# Walking a nanobody across a receiver domain, one substitution at a time

The target is a response regulator receiver protein from the archaeon *Methanofollis*. Receiver domains are the switch modules of two-component signalling. The binder is a nanobody of 121 residues. Everything below, structures and verdicts alike, is computed; no experiment stands behind any of it.

Target sequence: MGHNVLVVDDDRVTLEMMDLILHRIGYEPLIPQSIPEALEIARKRRPDLILLDVQMAPVDGWGFLDALLEGRAGADIPVMLFTARHLLPEEYARYGRRVVGVLEKPISPLELKEALDGYFSEGSG

Starting nanobody sequence: QVQLQESGGGLVQPGGSLRLSCAASGRTFRIPAMSWFRQAPGKEREFVAVAFKVLGPTFYADSVQGRFTVSRDDAKNTVYLQMNSLKPEDTAVYYCAITALTDGGRPESYWGQGTQVTVSS

The predicted pose of the binder on its target:
Amino acid sequence: MGHNVLVVDDDRVTLEMMDLILHRIGYEPLIPQSIPEALEIARKRRPDLILLDVQMAPVDGWGFLDALLEGRAGADIPVMLFTARHLLPEEYARYGRRVVGVLEKPISPLELKEALDGYFSEGSG
Amino acid sequence: QVQLQESGGGLVQPGGSLRLSCAASGRTFRIPAMSWFRQAPGKEREFVAVAFKVLGPTFYADSVQGRFTVSRDDAKNTVYLQMNSLKPEDTAVYYCAITALTDGGRPESYWGQGTQVTVSS
Repeated sequence: MGHNVLVVDDDRVTLEMMDLILHRIGYEPLIPQSIPEALEIARKRRPDLILLDVQMAPVDGWGFLDALLEGRAGADIPVMLFTARHLLPEEYARYGRRVVGVLEKPISPLELKEALDGYFSEGSG
Repeated sequence: QVQLQESGGGLVQPGGSLRLSCAASGRTFRIPAMSWFRQAPGKEREFVAVAFKVLGPTFYADSVQGRFTVSRDDAKNTVYLQMNSLKPEDTAVYYCAITALTDGGRPESYWGQGTQVTVSS
């Protein structure tokens, strides 16, 4: 049984594509219908990783991350950014030590598999 | 207990180069991010560069873009900062920082003690 991966993105096409790709490459995607649901899933399901788009509306990915960190219950879930937007130095200064990686859109299924397999296999302890 | 040991600082003339190293030791962890910060006298600590373990960009503060290069040797749990074309404005204590995942998978930040870099004629 693969790791649970919560996908937080406001683009329905991306969510549908990530659902299929993550299953195919051996992971268990969690696909929320809204930002509040994403926070609820994070608290209750405790996914092994959150893939977070920064460029979202009306609450962007930094707003989601702030809400997650305030909630305590989800504060220890690793977050990997998955976004098309270039990040500013100030964003890395504020959030970069909390974020465990950055993946740029678009991404092929092979690239995603290599990134996630690398992430999860690195710390076999 | 994770310990960070920085080295490579020193005094250098403008236009010169230095290479900083920071080795992480202690309990075995996953270390998804390794980064550098710096603090000049009388100023707040500022971000310099970050290297992620998985696919993704290395990222630099605008003030060092094109002059500094961050890299990592994961076999040694070591991050490097190659600093070229150094300017007096680069004078600061440089700190290594890592994001490590503990036994419970929680991301935690660890900081080194810092190494002094002085760029002066």

Residue numbers simply count along each chain as shown, not by an antibody numbering scheme.

The site on the target mixes greasy and charged surface. Y92 and A93 lie on a helix, V99 to L103 run from a loop into a strand, and Y119 sits on another helix. Around them are the positive R97 and R98 and the negative D76. In the starting model, the binder's CDR2 residue F52 packs against Y92, V100, G101 and V102. Its CDR3 covers R97 with T99, Y119 with L101, and D76 with R106 and P107. From CDR1, P32 touches V100.

Each trial changes the parent sequence, meaning the best design so far.

## P107L

What happens when a CDR3 proline next to the target's D76 becomes leucine? The change is predicted to be neutral, so the parent stays as it was. P107 packs on D76; L107 keeps that contact, adds P78 and R98, and forms a backbone-to-backbone hydrogen bond with D76. Elsewhere, T99 loses its packing on R97, which may offset the gains.

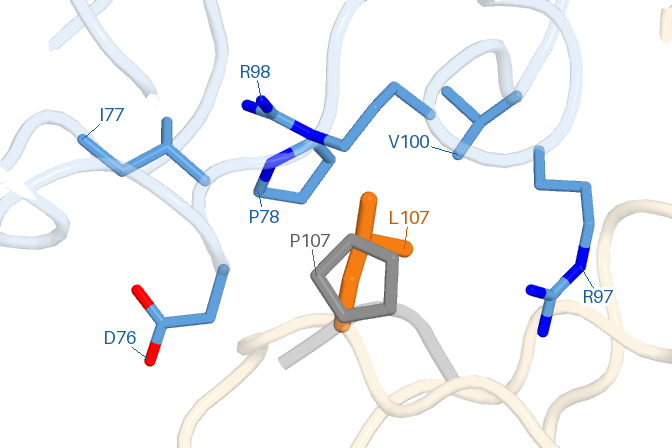
P107L beside the target's D76, P78 and R98, with the old side chain gray, the new one orange and the target's residues blue. Dashes in these pictures mark polar contacts in a single prediction; the discussion ignores those that don't recur across predictions.

## P107K

Would a lysine do at the same position? P107K is a poorer predicted binder than the parent, which is kept. The proline's packing on D76 is the only contact to compare, because the model cannot place the lysine reliably. Lysine might be expected to like D76, but it also brings positive charge near the target's R98, a possible cost that neutral leucine avoids.

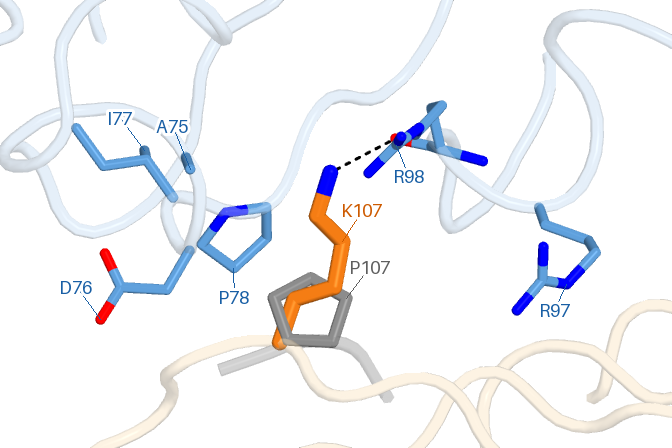
P107K near the target's D76, P78, R97 and R98.

## V54N

Can CDR2 accept a polar side chain at position 54? V54N is disfavored by the calculation, and the parent stands. V54 only grazes A115 and Y119 on the target, and N54 has no dependable modelled position. Asparagine is more polar than valine, which probably suits this largely greasy patch less well.

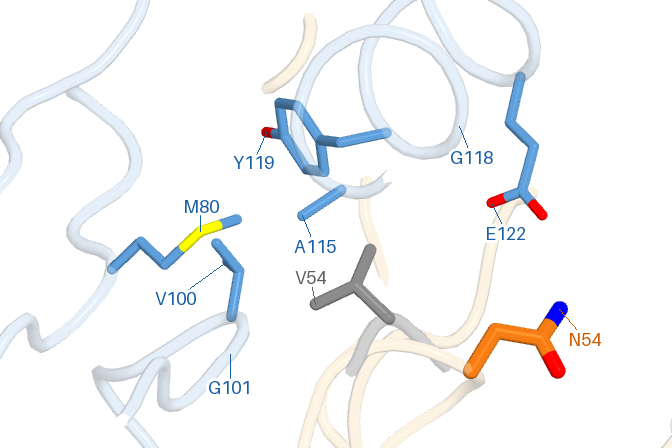
V54N near the target's A115, G118 and Y119.

## G56S/T99I

What do a CDR2 serine and a CDR3 isoleucine do together? The pair outperforms the parent in silico by a wide margin, and both substitutions are carried forward. T99 packs on R97 and its side chain hydrogen-bonds to that residue's backbone; I99 gives up the bond but keeps the packing. G56 had only a faint contact with V102, and S56 shows no steady one. F52 also gains V99, and V54 gains firmer packing on A115. Isoleucine's greasier side chain may help, but the trial cannot divide the credit.

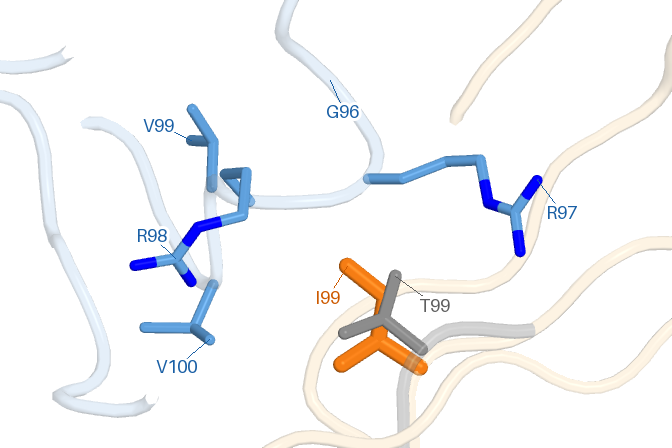
T99I beside the target's R97, R98, V99 and V100.

## V54D/R106Y

How does the new parent take an acid at 54 and a tyrosine at 106? This pair is predicted to be strongly deleterious, so neither is kept. V54 packs on M80, A115 and Y119, while R106 packs on D76 and forms a salt bridge with it. The variant's own contacts cannot be read with confidence. Tyrosine lacks arginine's positive charge and aspartate adds a negative one, so either change could be to blame.

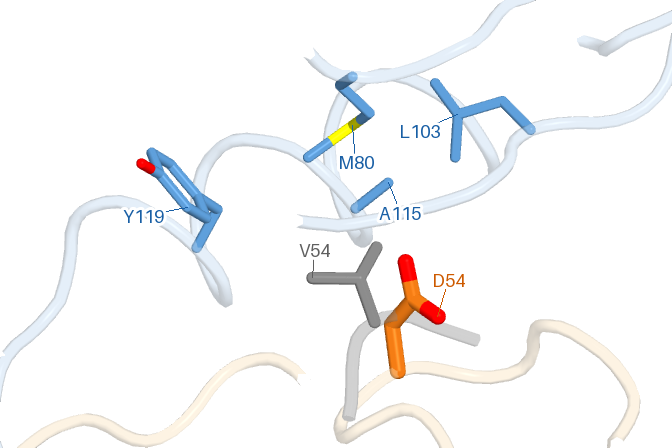
V54D, laid onto the earlier design's pose, near the target's M80, A115 and Y119.

## F29G/F52W/P107A

Does a larger aromatic at 52 help when 29 and 107 shrink? The trio is predicted to be neutral overall, and the parent is unchanged. W52 keeps all of F52's packing, from Y92 to V102, and its side chain adds a hydrogen bond to the backbone of V99. A107 still packs on P78 and gains a backbone-to-backbone bond with D76. F29 has no steady contact, and G29 only skims S124 and G125. The contacts look slightly richer, yet the prediction does not improve, and they do not say why.

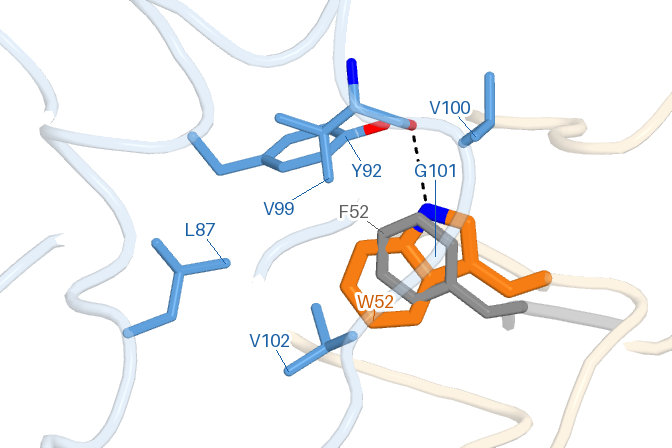
F52W against the target's Y92, V99, V100, G101 and V102.

## V54M/R106Q

Can methionine at 54 and glutamine at 106 stand in for the originals? The calculation strongly disfavors them together, and the parent remains. At stake are V54's packing on M80, A115 and Y119 and R106's salt bridge with D76. The new side chains have no trustworthy placement. Glutamine is uncharged and cannot form that salt bridge, a likely cost, though methionine's greater length may matter too.

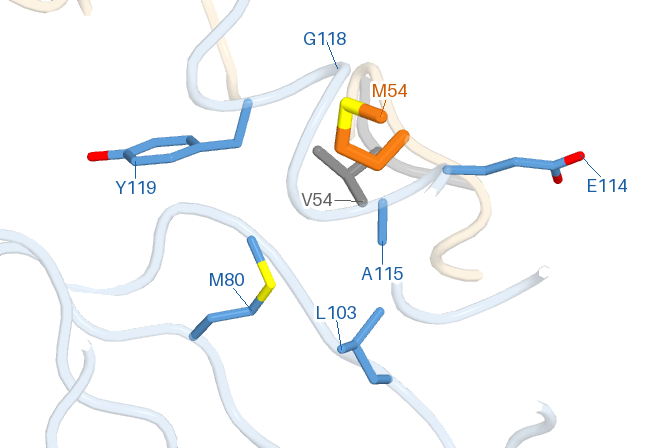
V54M near the target's M80, A115, G118 and Y119.

## R106K/P107A

If position 106 keeps its positive charge, is the arginine still needed? This pair is a far poorer predicted binder, so the parent holds. Yet K106 still packs on D76 and keeps the salt bridge, while lying close to the like-charged R46. A107 gains its backbone bond with D76. The recorded losses are L55's contact with L103 and F59's with H86. These seem too modest to explain so large a drop.

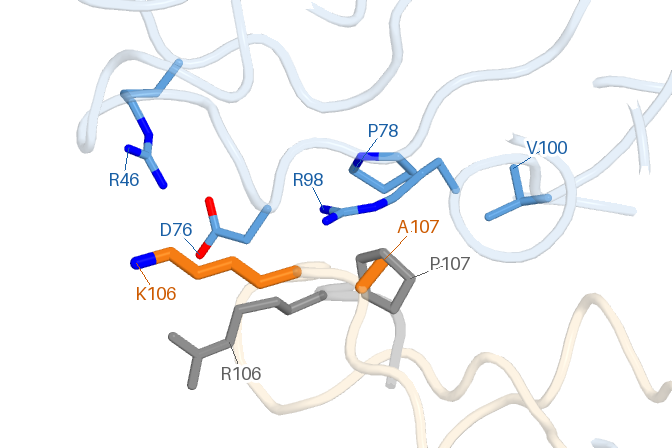
P107A and R106K near the target's R46, D76 and P78.

## K53N/P57Q/L101Y

What follows from two polar changes in CDR2 and a tyrosine in CDR3? The combination is predicted to be heavily damaging, and none of it is kept. In the parent, K53 and P57 make only marginal contact, with S124 and V102, while L101 packs on Y119. No new contact can be trusted. L101 has the most to lose, and tyrosine is bulkier and more polar, but the trial does not single it out.

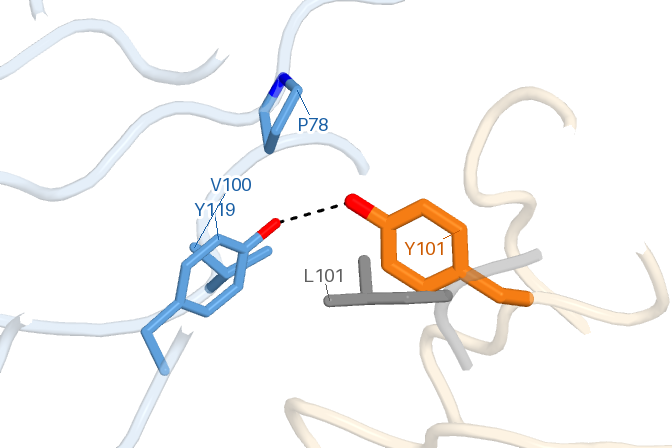
L101Y near the target's P78, V100 and Y119.

## P32L/F52N/L101G

Can three contact residues change at once? The trio underperforms the parent in silico by a large margin and is dropped. P32 packs on V100, L101 on Y119, and F52 on Y92 and the V99 to V102 stretch. The variant has no reliable pose. Asparagine has no aromatic ring and glycine no side chain, so lost greasy contact is a reasonable suspicion.

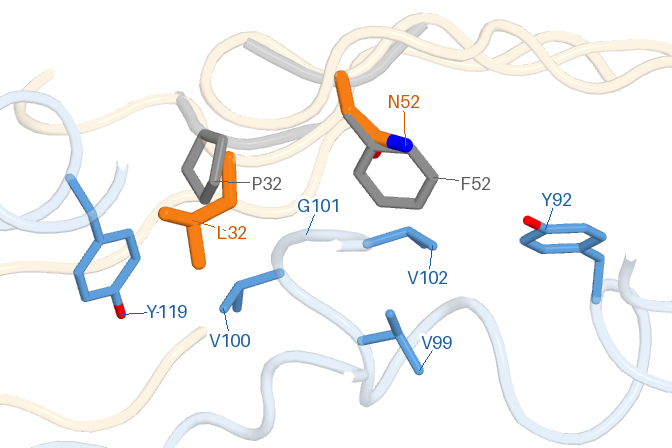
F52N and P32L, laid onto the earlier design's pose, near the target's Y92, V100, V102 and Y119.

## P32V

Is the CDR1 proline replaceable by another small greasy residue? P32V is predicted to be deleterious, and the parent keeps its proline. Oddly, V32 still packs on V100 and adds Y119. The contacts do not explain the decline; one possibility is that valine lacks proline's rigidity.

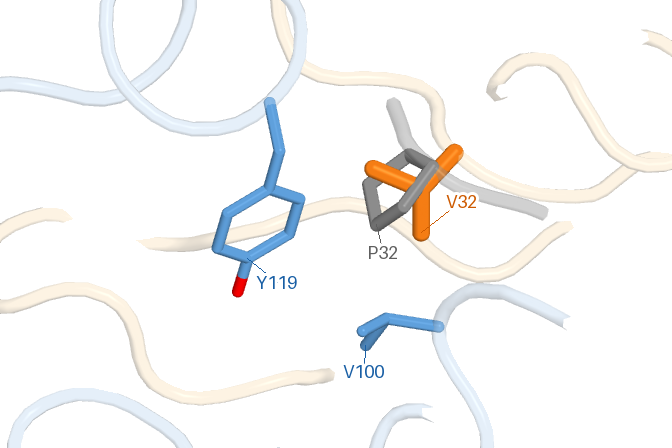
P32V beside the target's V100 and Y119.

## F52K/S109G

Could a lysine replace the aromatic at 52 while 109 loses its side chain? The calculation disfavors the pair strongly, so the parent is retained. F52 spans Y92, V99, V100, G101 and V102; S109 barely reaches R97. Neither replacement can be placed with confidence. Swapping an aromatic ring for a charged chain on this greasy surface is the likelier problem, though the two changes were not separated.

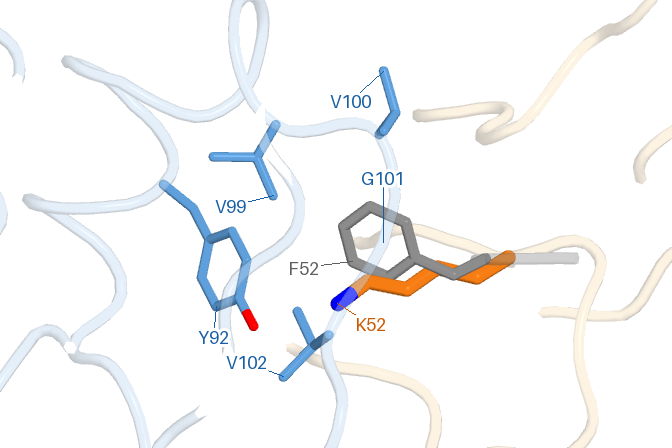
F52K, laid onto the earlier design's pose, near the target's Y92, V99, V100 and V102.

## F52Y/L55F/L101F

What if all three positions carry aromatics? Together they are predicted to be far worse, and the parent is untouched. F52 covers Y92 and V99 to V102, L55 packs on L103 and A115, and L101 on Y119. The variant's contacts are too uncertain to read. Phenylalanine is bulkier than leucine, so crowding at 55 or 101 is possible, and tyrosine's part stays unknown.

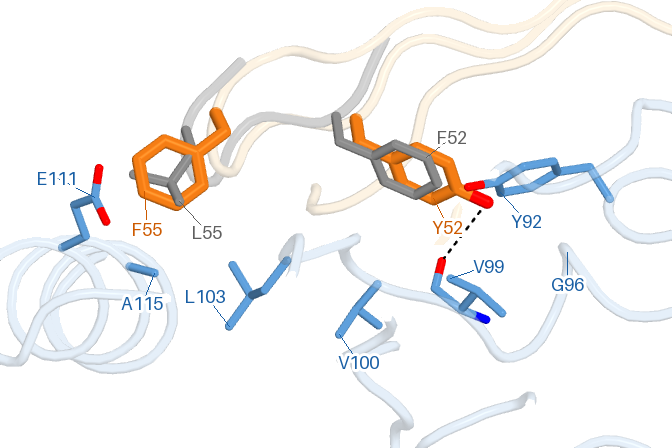
F52Y and L55F near the target's Y92, V100, L103 and A115.

## F52W/P107A/S109Y

How do tryptophan at 52 and alanine at 107 fare alongside a tyrosine at 109? The trio is predicted to be advantageous, and all three substitutions join the parent. W52 retains F52's packing and adds a side-chain bond to the backbone of V99. A107 forms the backbone-to-backbone bond with D76, and Y109 packs on R97 and R98, where S109 barely reached R97. I99 also gains V99 and V100, although V50 loses Y92. An aromatic ring lying against arginines is a plausible benefit, but the gain belongs to the set.

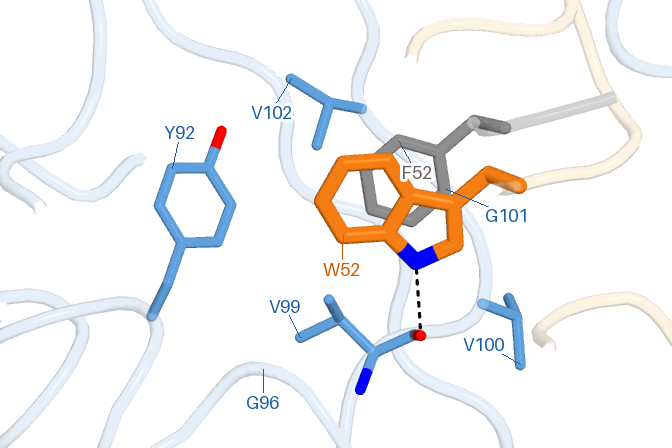
F52W against the target's Y92, V99, V100, G101 and V102.

## L55G

Does CDR2 need its leucine at 55? L55G is a better predicted binder than the parent and becomes part of it. L55 packs on L103, whereas G55 only brushes V102 and L103. In exchange, S56 now bonds to the backbone of V102 through both its own backbone and its side chain, and V54 shifts from A115 to G118. Glycine's small size and flexibility may let the loop settle closer.

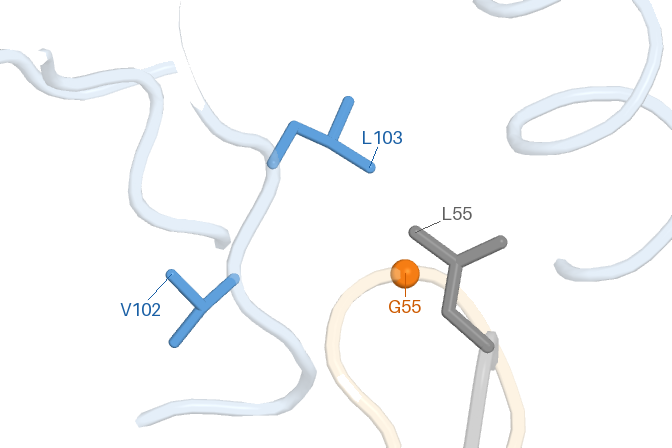
L55G beside the target's V102 and L103.

## S35H/L101I

Can histidine at 35 and isoleucine at 101 improve on this? They are predicted to be tolerated, with no real change, so the parent stays. H35 keeps S35's hydrogen bond to Y92 and adds packing on it; I101 keeps Y119 and adds P78. Against that, R106 loses a salt bridge with D48 and F37 its packing on R97. Gains and losses appear to balance.

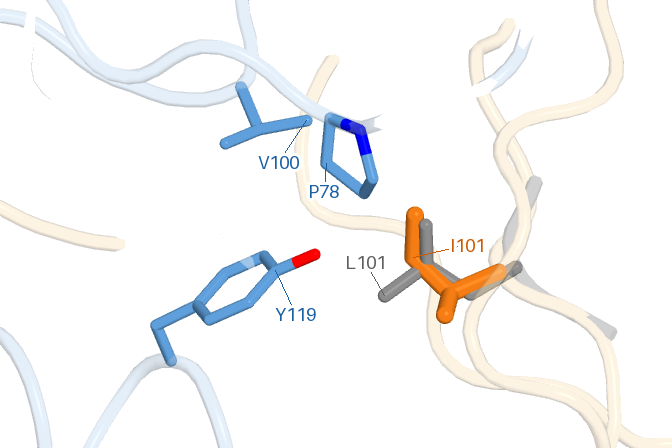
L101I near the target's P78, V100 and Y119.

## I99M/R106K/A107L

Can three CDR3 residues be swapped for others of similar character? The set is predicted to be deleterious, and the parent is kept. M99 loses R98 but holds R97, V99 and V100. R106 bonds to the backbone of P47, pairs with D48 and packs on D76; K106 barely reaches D76. L107 gains V100 but loses the backbone bond with D76. The thinner contacts at 106 are a plausible cause, though not an isolated one.

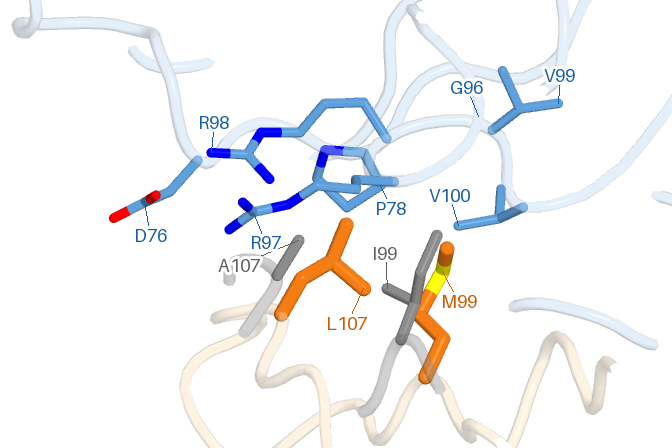
I99M and A107L near the target's D76, P78, R97, R98 and V100.

## The design that emerges

The overall best is the parent from L55G, carrying F52W, L55G, G56S, T99I, P107A and S109Y. It is predicted to be a far better binder than the starting nanobody.

Final nanobody sequence: QVQLQESGGGLVQPGGSLRLSCAASGRTFRIPAMSWFRQAPGKEREFVAVAWKVGSPTFYADSVQGRFTVSRDDAKNTVYLQMNSLKPEDTAVYYCAIIALTDGGRAEYYWGQGTQVTVSS

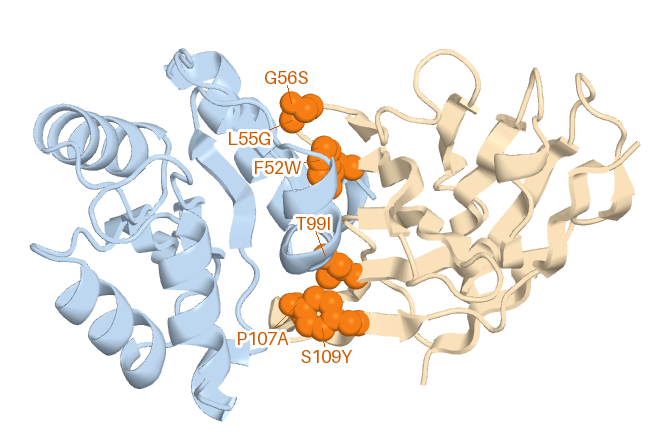
The whole final complex, target pale blue and binder pale orange, with side chains that differ from the start as orange spheres.

## What this target wants from a binder

The predictions favor a broad aromatic at binder position 52, over the target's Y92 and V99 to V102. Tryptophan appears in the final design; asparagine, lysine and tyrosine fell only in combinations. Nearby, 54 favors valine, and asparagine alone hurt. Glycine at 55 beat leucine on its own, and serine at 56 then reaches V102.

In CDR3, a greasy residue at 99 suits R97 to V100, with isoleucine the best seen. Position 101 favors a mid-sized greasy residue facing Y119: leucine, or isoleucine at no evident cost. Arginine at 106 answers the acidic D76 and D48, and every set that replaced it did worse, though never alone. At 107, small or greasy residues can work, while lysine is best avoided. Tyrosine at 109 can cover the arginines, but its own share of the gain is unproven.

In CDR1, proline at 32 is worth keeping, since valine alone was worse. Overall, the predictions favor greasy and aromatic contact across the centre, positive charge kept near D76 and D48, and caution about polar or bulky swaps in CDR2.